Student: The target is the glutaredoxin domain of mouse Glutaredoxin domain-containing cysteine-rich protein 1.

Target sequence: LQQPSADLEFDRVVIYTTCLRVVRTTFERCELVRKIFQNHRVKFEEKNIALNGDYGKELDERCRRVSEAPSLPVVFIDGHYLGGAEKILSMNESGELQDLLTKIERVQ

Starting nanobody: EVQLVESGGGLVQPGRSLTLSCAASGFTFSEYIMGWYRQAPGKQRELVAAINDGGTQYADSVKGRFTISRDNAKNSIYLQMNSLRPEDTALYYCAAFDKTGILSYWGQGTQVTVSS

A model of the two together, with the target as the first chain:
Amino acid sequence: LQQPSADLEFDRVVIYTTCLRVVRTTFERCELVRKIFQNHRVKFEEKNIALNGDYGKELDERCRRVSEAPSLPVVFIDGHYLGGAEKILSMNESGELQDLLTKIERVQ
Amino acid sequence: EVQLVESGGGLVQPGRSLTLSCAASGFTFSEYIMGWYRQAPGKQRELVAAINDGGTQYADSVKGRFTISRDNAKNSIYLQMNSLRPEDTALYYCAAFDKTGILSYWGQGTQVTVSS
Repeated sequence: LQQPSADLEFDRVVIYTTCLRVVRTTFERCELVRKIFQNHRVKFEEKNIALNGDYGKELDERCRRVSEAPSLPVVFIDGHYLGGAEKILSMNESGELQDLLTKIERVQ
Repeated sequence: EVQLVESGGGLVQPGRSLTLSCAASGFTFSEYIMGWYRQAPGKQRELVAAINDGGTQYADSVKGRFTISRDNAKNSIYLQMNSLRPEDTALYYCAAFDKTGILSYWGQGTQVTVSS
């Protein structure tokens, strides 16, 4: 498994997104996930694949290793694939996301 | 083999207009989302405008002044820049994104300098 080093993503939330509003459904899904993490008041890193082609290649490789399509948005926590918008929404509604985020650095 | 070639940059006075062009080759142009980025020295890259079959988008800083357009028959996009300001000074890049929004191709850029 070729992942960023554990120190780079340890206890971190990384979200791959797009800023392209012309891809309307995808953009809206990215916005939903961003708002969910903002509401939990945790720090997260956003990698905008429309601004840096290396992020797109990185995402494709990371998703392929877990046999998932790189369907934006995609969330990684602690260096591990978590899922996209549907997964995040489900975990948020069940309370599982809150539990997973207990160790993540908070935003003041 | 893929090429995105920007042109039309130059030195212009504030308040004037300029049209940038980008000619594309080496891919099926009509299947891609196209856009313009700019980057000024010491600043982060900014998405200025993008266009697909369903619409356009613009950065807030250029709305009402810039217009992106697309000609699939000529495999080209354009950026009409009106009411230019010194803050518009930057290297302007043409970009192509696949249908999911992933950046696929990027041009060399054309310089726009707005100065008295």

Tutor: Every structure here, and every verdict on binding, is computed rather than measured.

Student: Numbering sequentially along each chain, the first step changes the binder's N to M at position 52, G to F at position 101 and I to V at position 102. What happens?

Tutor: Originally, N52 in CDR2 contacts target V22 and hydrogen-bonds to its backbone. In CDR3, G101 only grazes the target, while I102 meets target I49 and G56. The variant outperforms in silico and becomes the template. M52 now lies against target V22 and V23, F101 against T18, L20, V23, I49 and L72, and V102 against D60 and P70. Covering that largely hydrophobic patch may outweigh the loss of some hydrogen bonds, though this step cannot apportion credit.

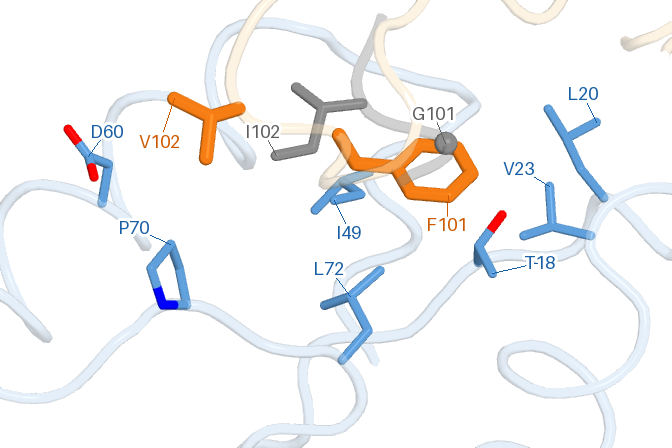
G to F at position 101 and I to V at position 102, with old side chains gray, new ones orange, and target residues including L20, V23 and P70 blue. Dashes in these pictures mark polar contacts in a single prediction; some don't hold up in repeat predictions, and the text doesn't count them.

Student: What about S to T at position 104?

Tutor: S104 just brushes target G53. The substitution brings a large predicted loss. T104 presses on G53, while binder I33 loses target V23 and binder V102 loses target P70. The branched side chain may nudge the binder out of place.

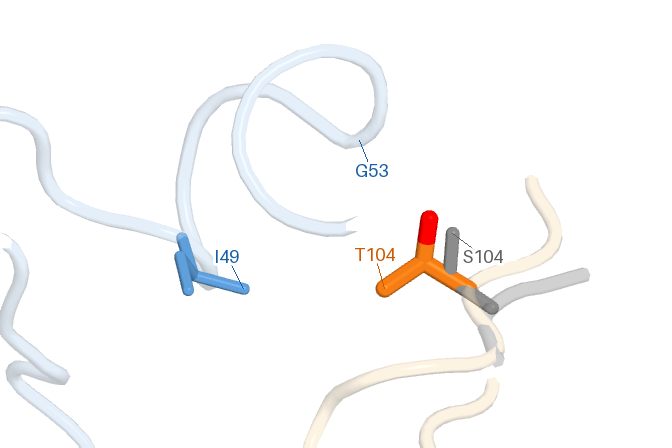
S to T at position 104, beside target I49 and G53.

Student: And F to M at position 97?

Tutor: F97, in CDR3, rests on target A50. Methionine is predicted to be tolerated, with no real change, so the template stays. M97 keeps the A50 contact, suggesting that either hydrophobic side chain can supply it.

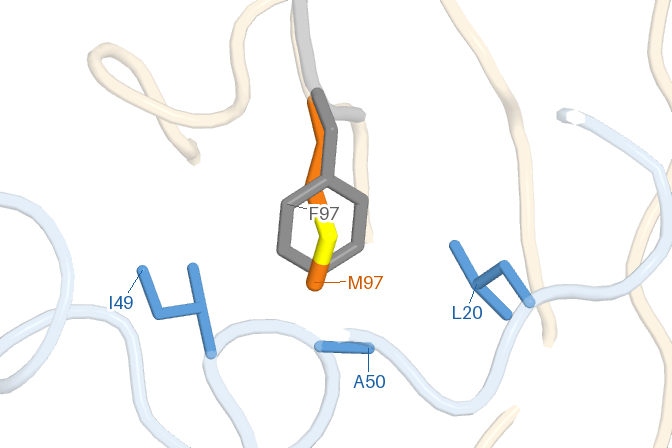
F to M at position 97, near target L20, I49 and A50.

Student: How does T to W at position 100 fare?

Tutor: T100 has only a glancing contact with target P70. The modelled interaction gets weaker. W100 reaches target S71, but the binder's framework residue Y37 comes off target L51. Accommodating the bulky ring may disturb packing elsewhere.

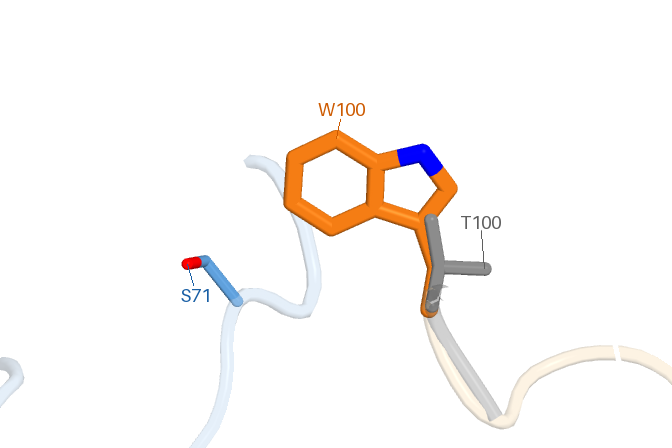
T to W at position 100, with target S71.

Student: What does M to D at position 52 do?

Tutor: M52 covers target V22 and V23. Aspartate slightly underperforms in silico. It retains only V22, and a short, charged side chain is probably a poorer partner for these valines.

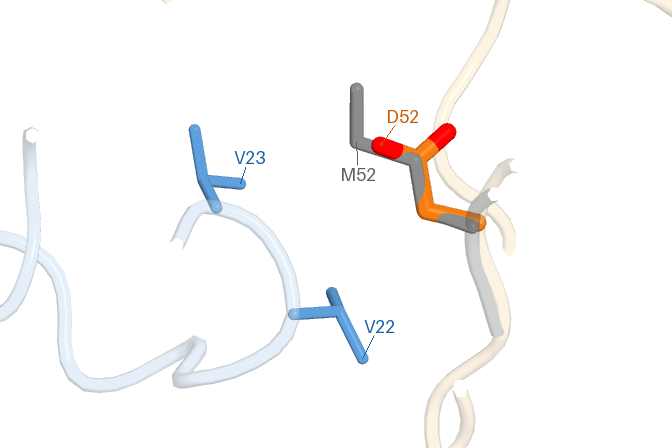
M to D at position 52, beside target V22 and V23.

Student: Suppose T to L at position 56 comes with Q to M at position 57?

Tutor: In CDR2, T56 skims target V22, while Q57 lies against target L20 and R21 and hydrogen-bonds to the backbone of C19 and R21. The pair is strongly disfavored by the calculation. L56 remains peripheral. M57 touches target L20, R21 and V22, but without glutamine's amide the hydrogen bonds disappear. That is a plausible cause, although neither substitution is tested alone.

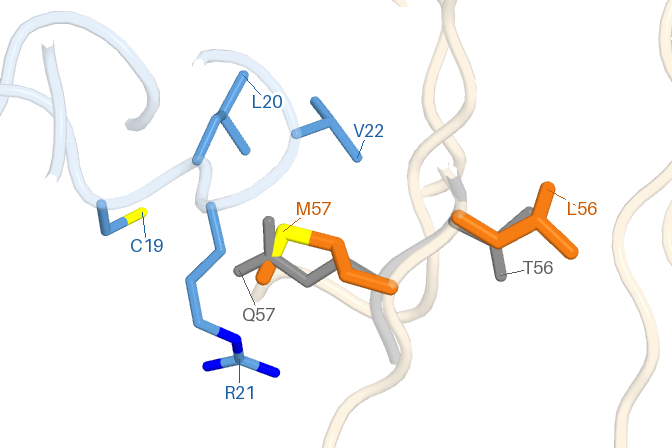
T to L at position 56 and Q to M at position 57, with target C19 through V22.

Student: Next come G to S at position 54 and F to G at position 101. What is the result?

Tutor: G54 has no consistent target contact, whereas F101 covers the patch around target L20 and V23. Together the substitutions are predicted to be very damaging. S54 hardly reaches target V22, G101 leaves the patch mostly bare, and binder Y37 loses its hydrogen bond to target A50. The missing ring is a suspect, but serine could contribute.

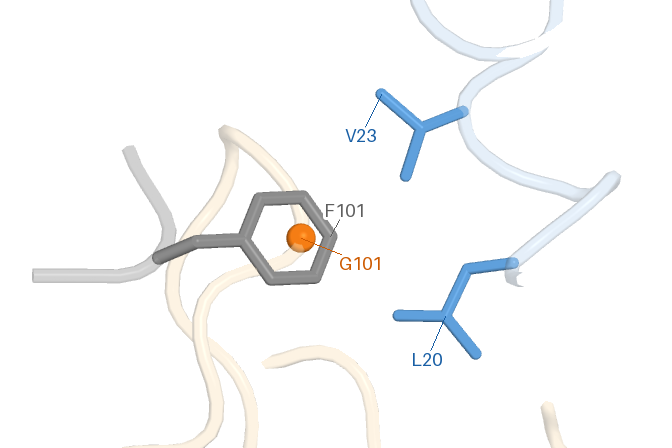
F to G at position 101 near target L20 and V23, with the old binder overlaid on the new pose.

Student: And F to G at position 101 alone?

Tutor: F101 starts against target T18, L20, V23, I49 and L72. Again the predicted loss is large. Glycine makes only faint contacts, and binder I33 and L47 lose target V23 and L20, respectively. This isolates position 101, which apparently needs a side chain to fill the hydrophobic patch.

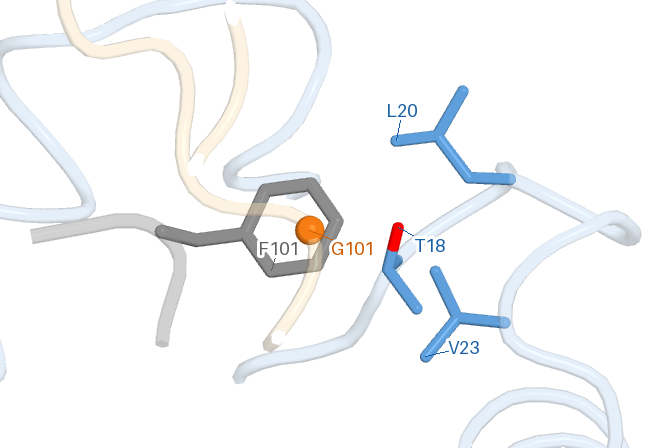
F to G at position 101 near target T18, L20 and V23, with the old binder overlaid on the new pose.

Student: What follows from V to E at position 102?

Tutor: V102 sits against target D60 and P70. The modelled interaction gets much weaker. E102 keeps P70 but loses D60, plausibly because the negative charges repel and a carboxylate is costly to bury.

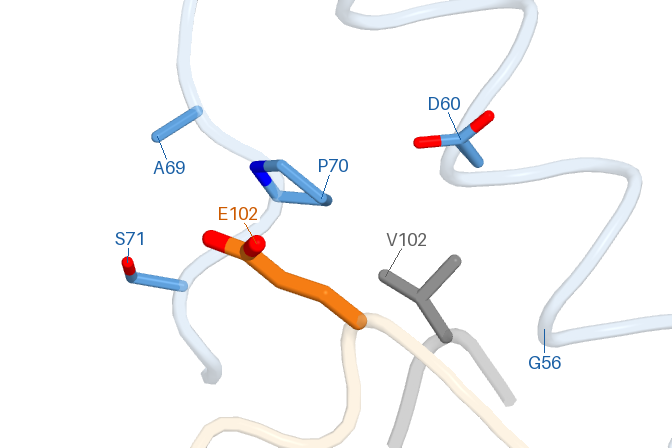
V to E at position 102, with target residues including G56, D60 and P70.

Student: How about I to T at position 33?

Tutor: I33, in CDR1, leans on target V23. The calculation finds little difference, and the template keeps isoleucine. T33 only skims target L20, V22 and V23. Binder F101 loses target T18 and L20 while binder V102 gains target G56 and L59, so the shifts may cancel.

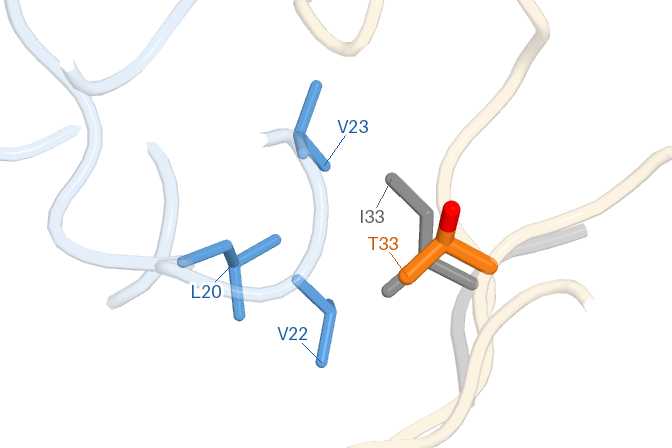
I to T at position 33, near target L20, V22 and V23.

Student: What if a step combines M to F at position 52, T to P at position 56 and F to L at position 101?

Tutor: Beforehand, M52 touches target V22 and V23, T56 grazes V22, and F101 fills the hydrophobic patch. This combination underperforms in silico. F52 keeps only V22, P56 stays marginal, and L101 trades target I49 and L72 for T26. Poorer valine coverage or proline's backbone constraint could be responsible, but the effects cannot be separated.

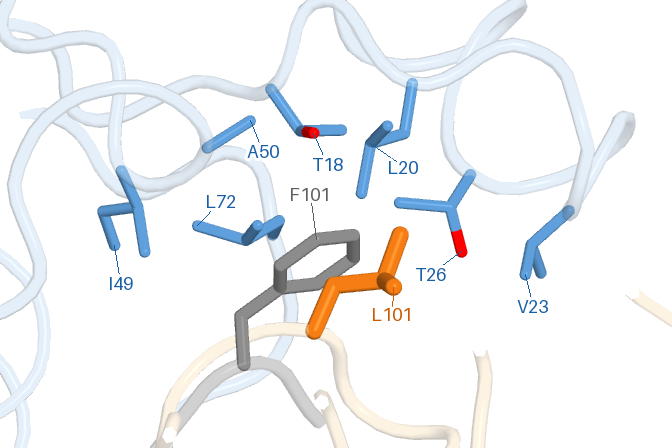
F to L at position 101, with target residues including T18, V23 and T26.

Student: And F to H at position 97 with F to L at position 101?

Tutor: F97 contacts target A50, and F101 spans target T18, L20, V23, I49 and L72. The pair is favored by the calculation and enters the template. H97 touches both L20 and A50, while L101 settles on target T18, V23 and T26. The two may share the surface better, with histidine taking over L20. Leucine can evidently serve at 101 in this setting, though neither substitution earns the credit alone.

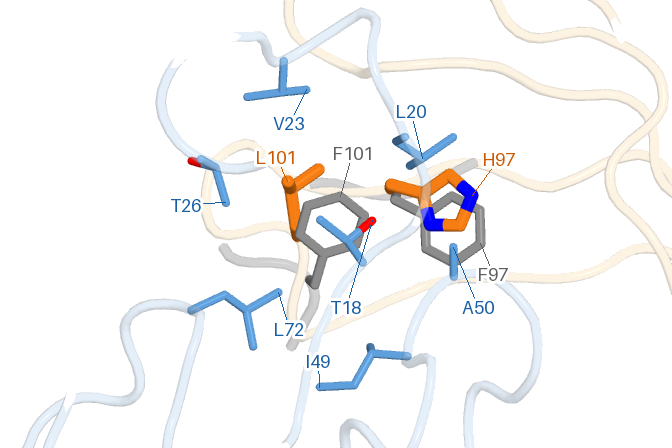
F to H at position 97 and F to L at position 101, with target residues including L20, V23, T26 and A50.

Student: From that template, what does H to M at position 97 give?

Tutor: H97 bridges target L20 and A50. Replacing it gives a predicted loss. M97 holds only A50, and binder L101 loses target T26. Since methionine matches phenylalanine in the earlier template, histidine probably offers a better fit than either, at least alongside L101.

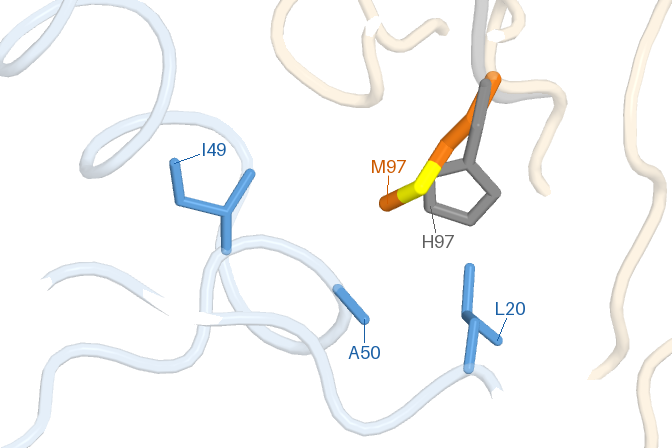
H to M at position 97, near target L20, I49 and A50.

Student: What about Q to L at position 57 plus L to S at position 101?

Tutor: Q57 hydrogen-bonds to the target backbone at C19, R21 and V22, and L101 contacts target T18, V23 and T26. The variant underperforms badly in silico. No reliable bound arrangement emerges, so its contacts cannot be described. Chemically, leucine cannot make the amide's hydrogen bonds and serine offers little hydrophobic surface, so both anchors may be compromised.

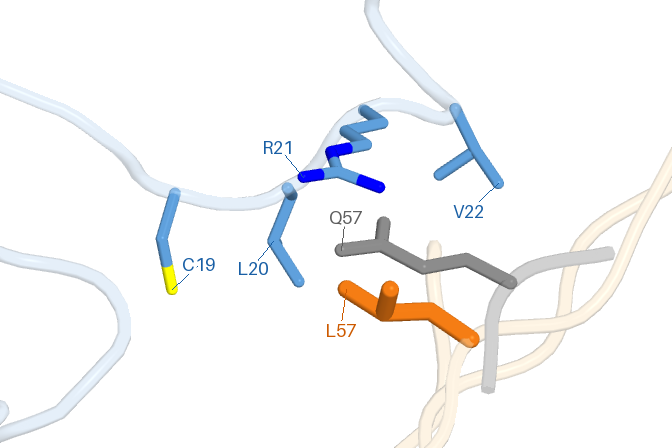
Q to L at position 57, with target C19 through V22.

Student: How does V to I at position 102 turn out?

Tutor: In this template, V102 touches target G56 and P70. Restoring the starting isoleucine yields a slight predicted gain and is carried forward. I102 keeps both contacts and adds target L72, which binder L101 now also reaches. The extra carbon probably fills a small gap.

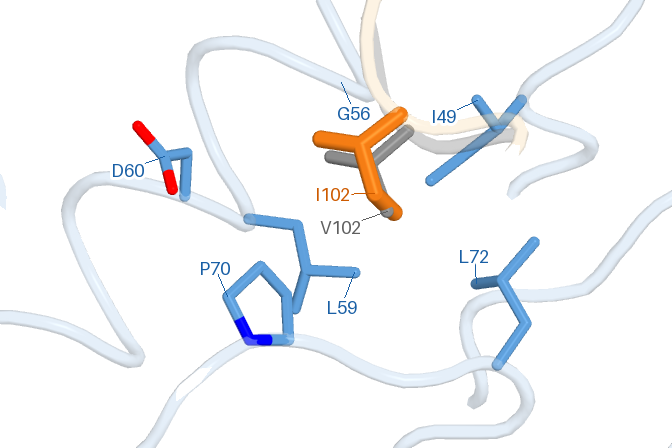
V to I at position 102, with target residues including G56, P70 and L72.

Student: And Q to W at position 57, H to W at position 97 and S to N at position 104?

Tutor: Q57 bonds to the target's loop backbone, H97 contacts target L20 and A50, and S104 brushes target G53. The combination is predicted to be highly damaging. W57 loses the hydrogen bonds and touches only target R21, W97 keeps only L20, and N104 stays at the fringe. Lost bonds and excess bulk are likely causes, with individual blame unresolved.

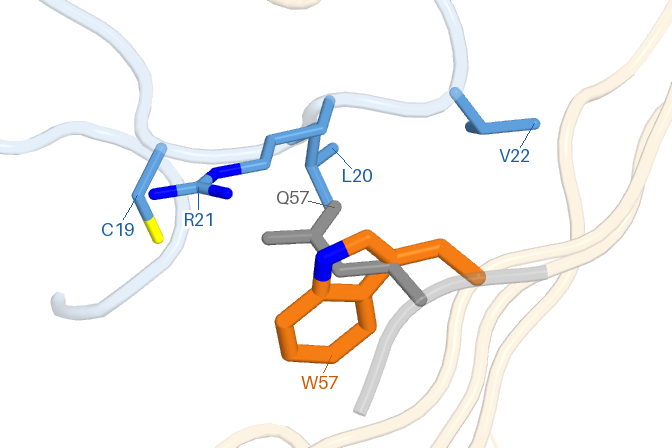
Q to W at position 57, beside target C19 through V22.

Student: Which design comes out best overall?

Tutor: The one carrying N to M at position 52, F to H at position 97 and G to L at position 101, with isoleucine back at 102. It far outperforms the start in silico, and its interface is confidently predicted.

Final sequence: EVQLVESGGGLVQPGRSLTLSCAASGFTFSEYIMGWYRQAPGKQRELVAAIMDGGTQYADSVKGRFTISRDNAKNSIYLQMNSLRPEDTALYYCAAHDKTLILSYWGQGTQVTVSS

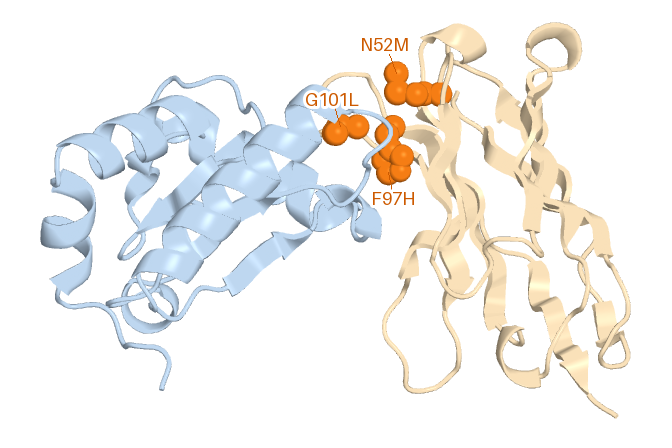
The whole final complex, with the target pale blue, the binder pale orange and side chains that differ from the start as orange spheres.

Student: So what does this target want from a binder?

Tutor: The predictions favor hydrophobic coverage supported by hydrogen bonds to the target backbone. Binder position 101 needs a substantial nonpolar side chain, leucine or phenylalanine, against target T18, V23 and L72. At 102, isoleucine is slightly preferred to valine beside target P70. Alongside leucine at 101, histidine suits 97, spanning target L20 and A50, and methionine at 52 covers target V22 and V23.

Binder Q57 bonds to the backbone of target C19, R21 and V22, and binder Y37 to that of target A50. Every variant replacing Q57 suffers a large predicted loss, though always with other substitutions present. The calculations argue against glycine at 101, glutamate at 102, threonine at 104, tryptophan at 100 and, more mildly, aspartate at 52.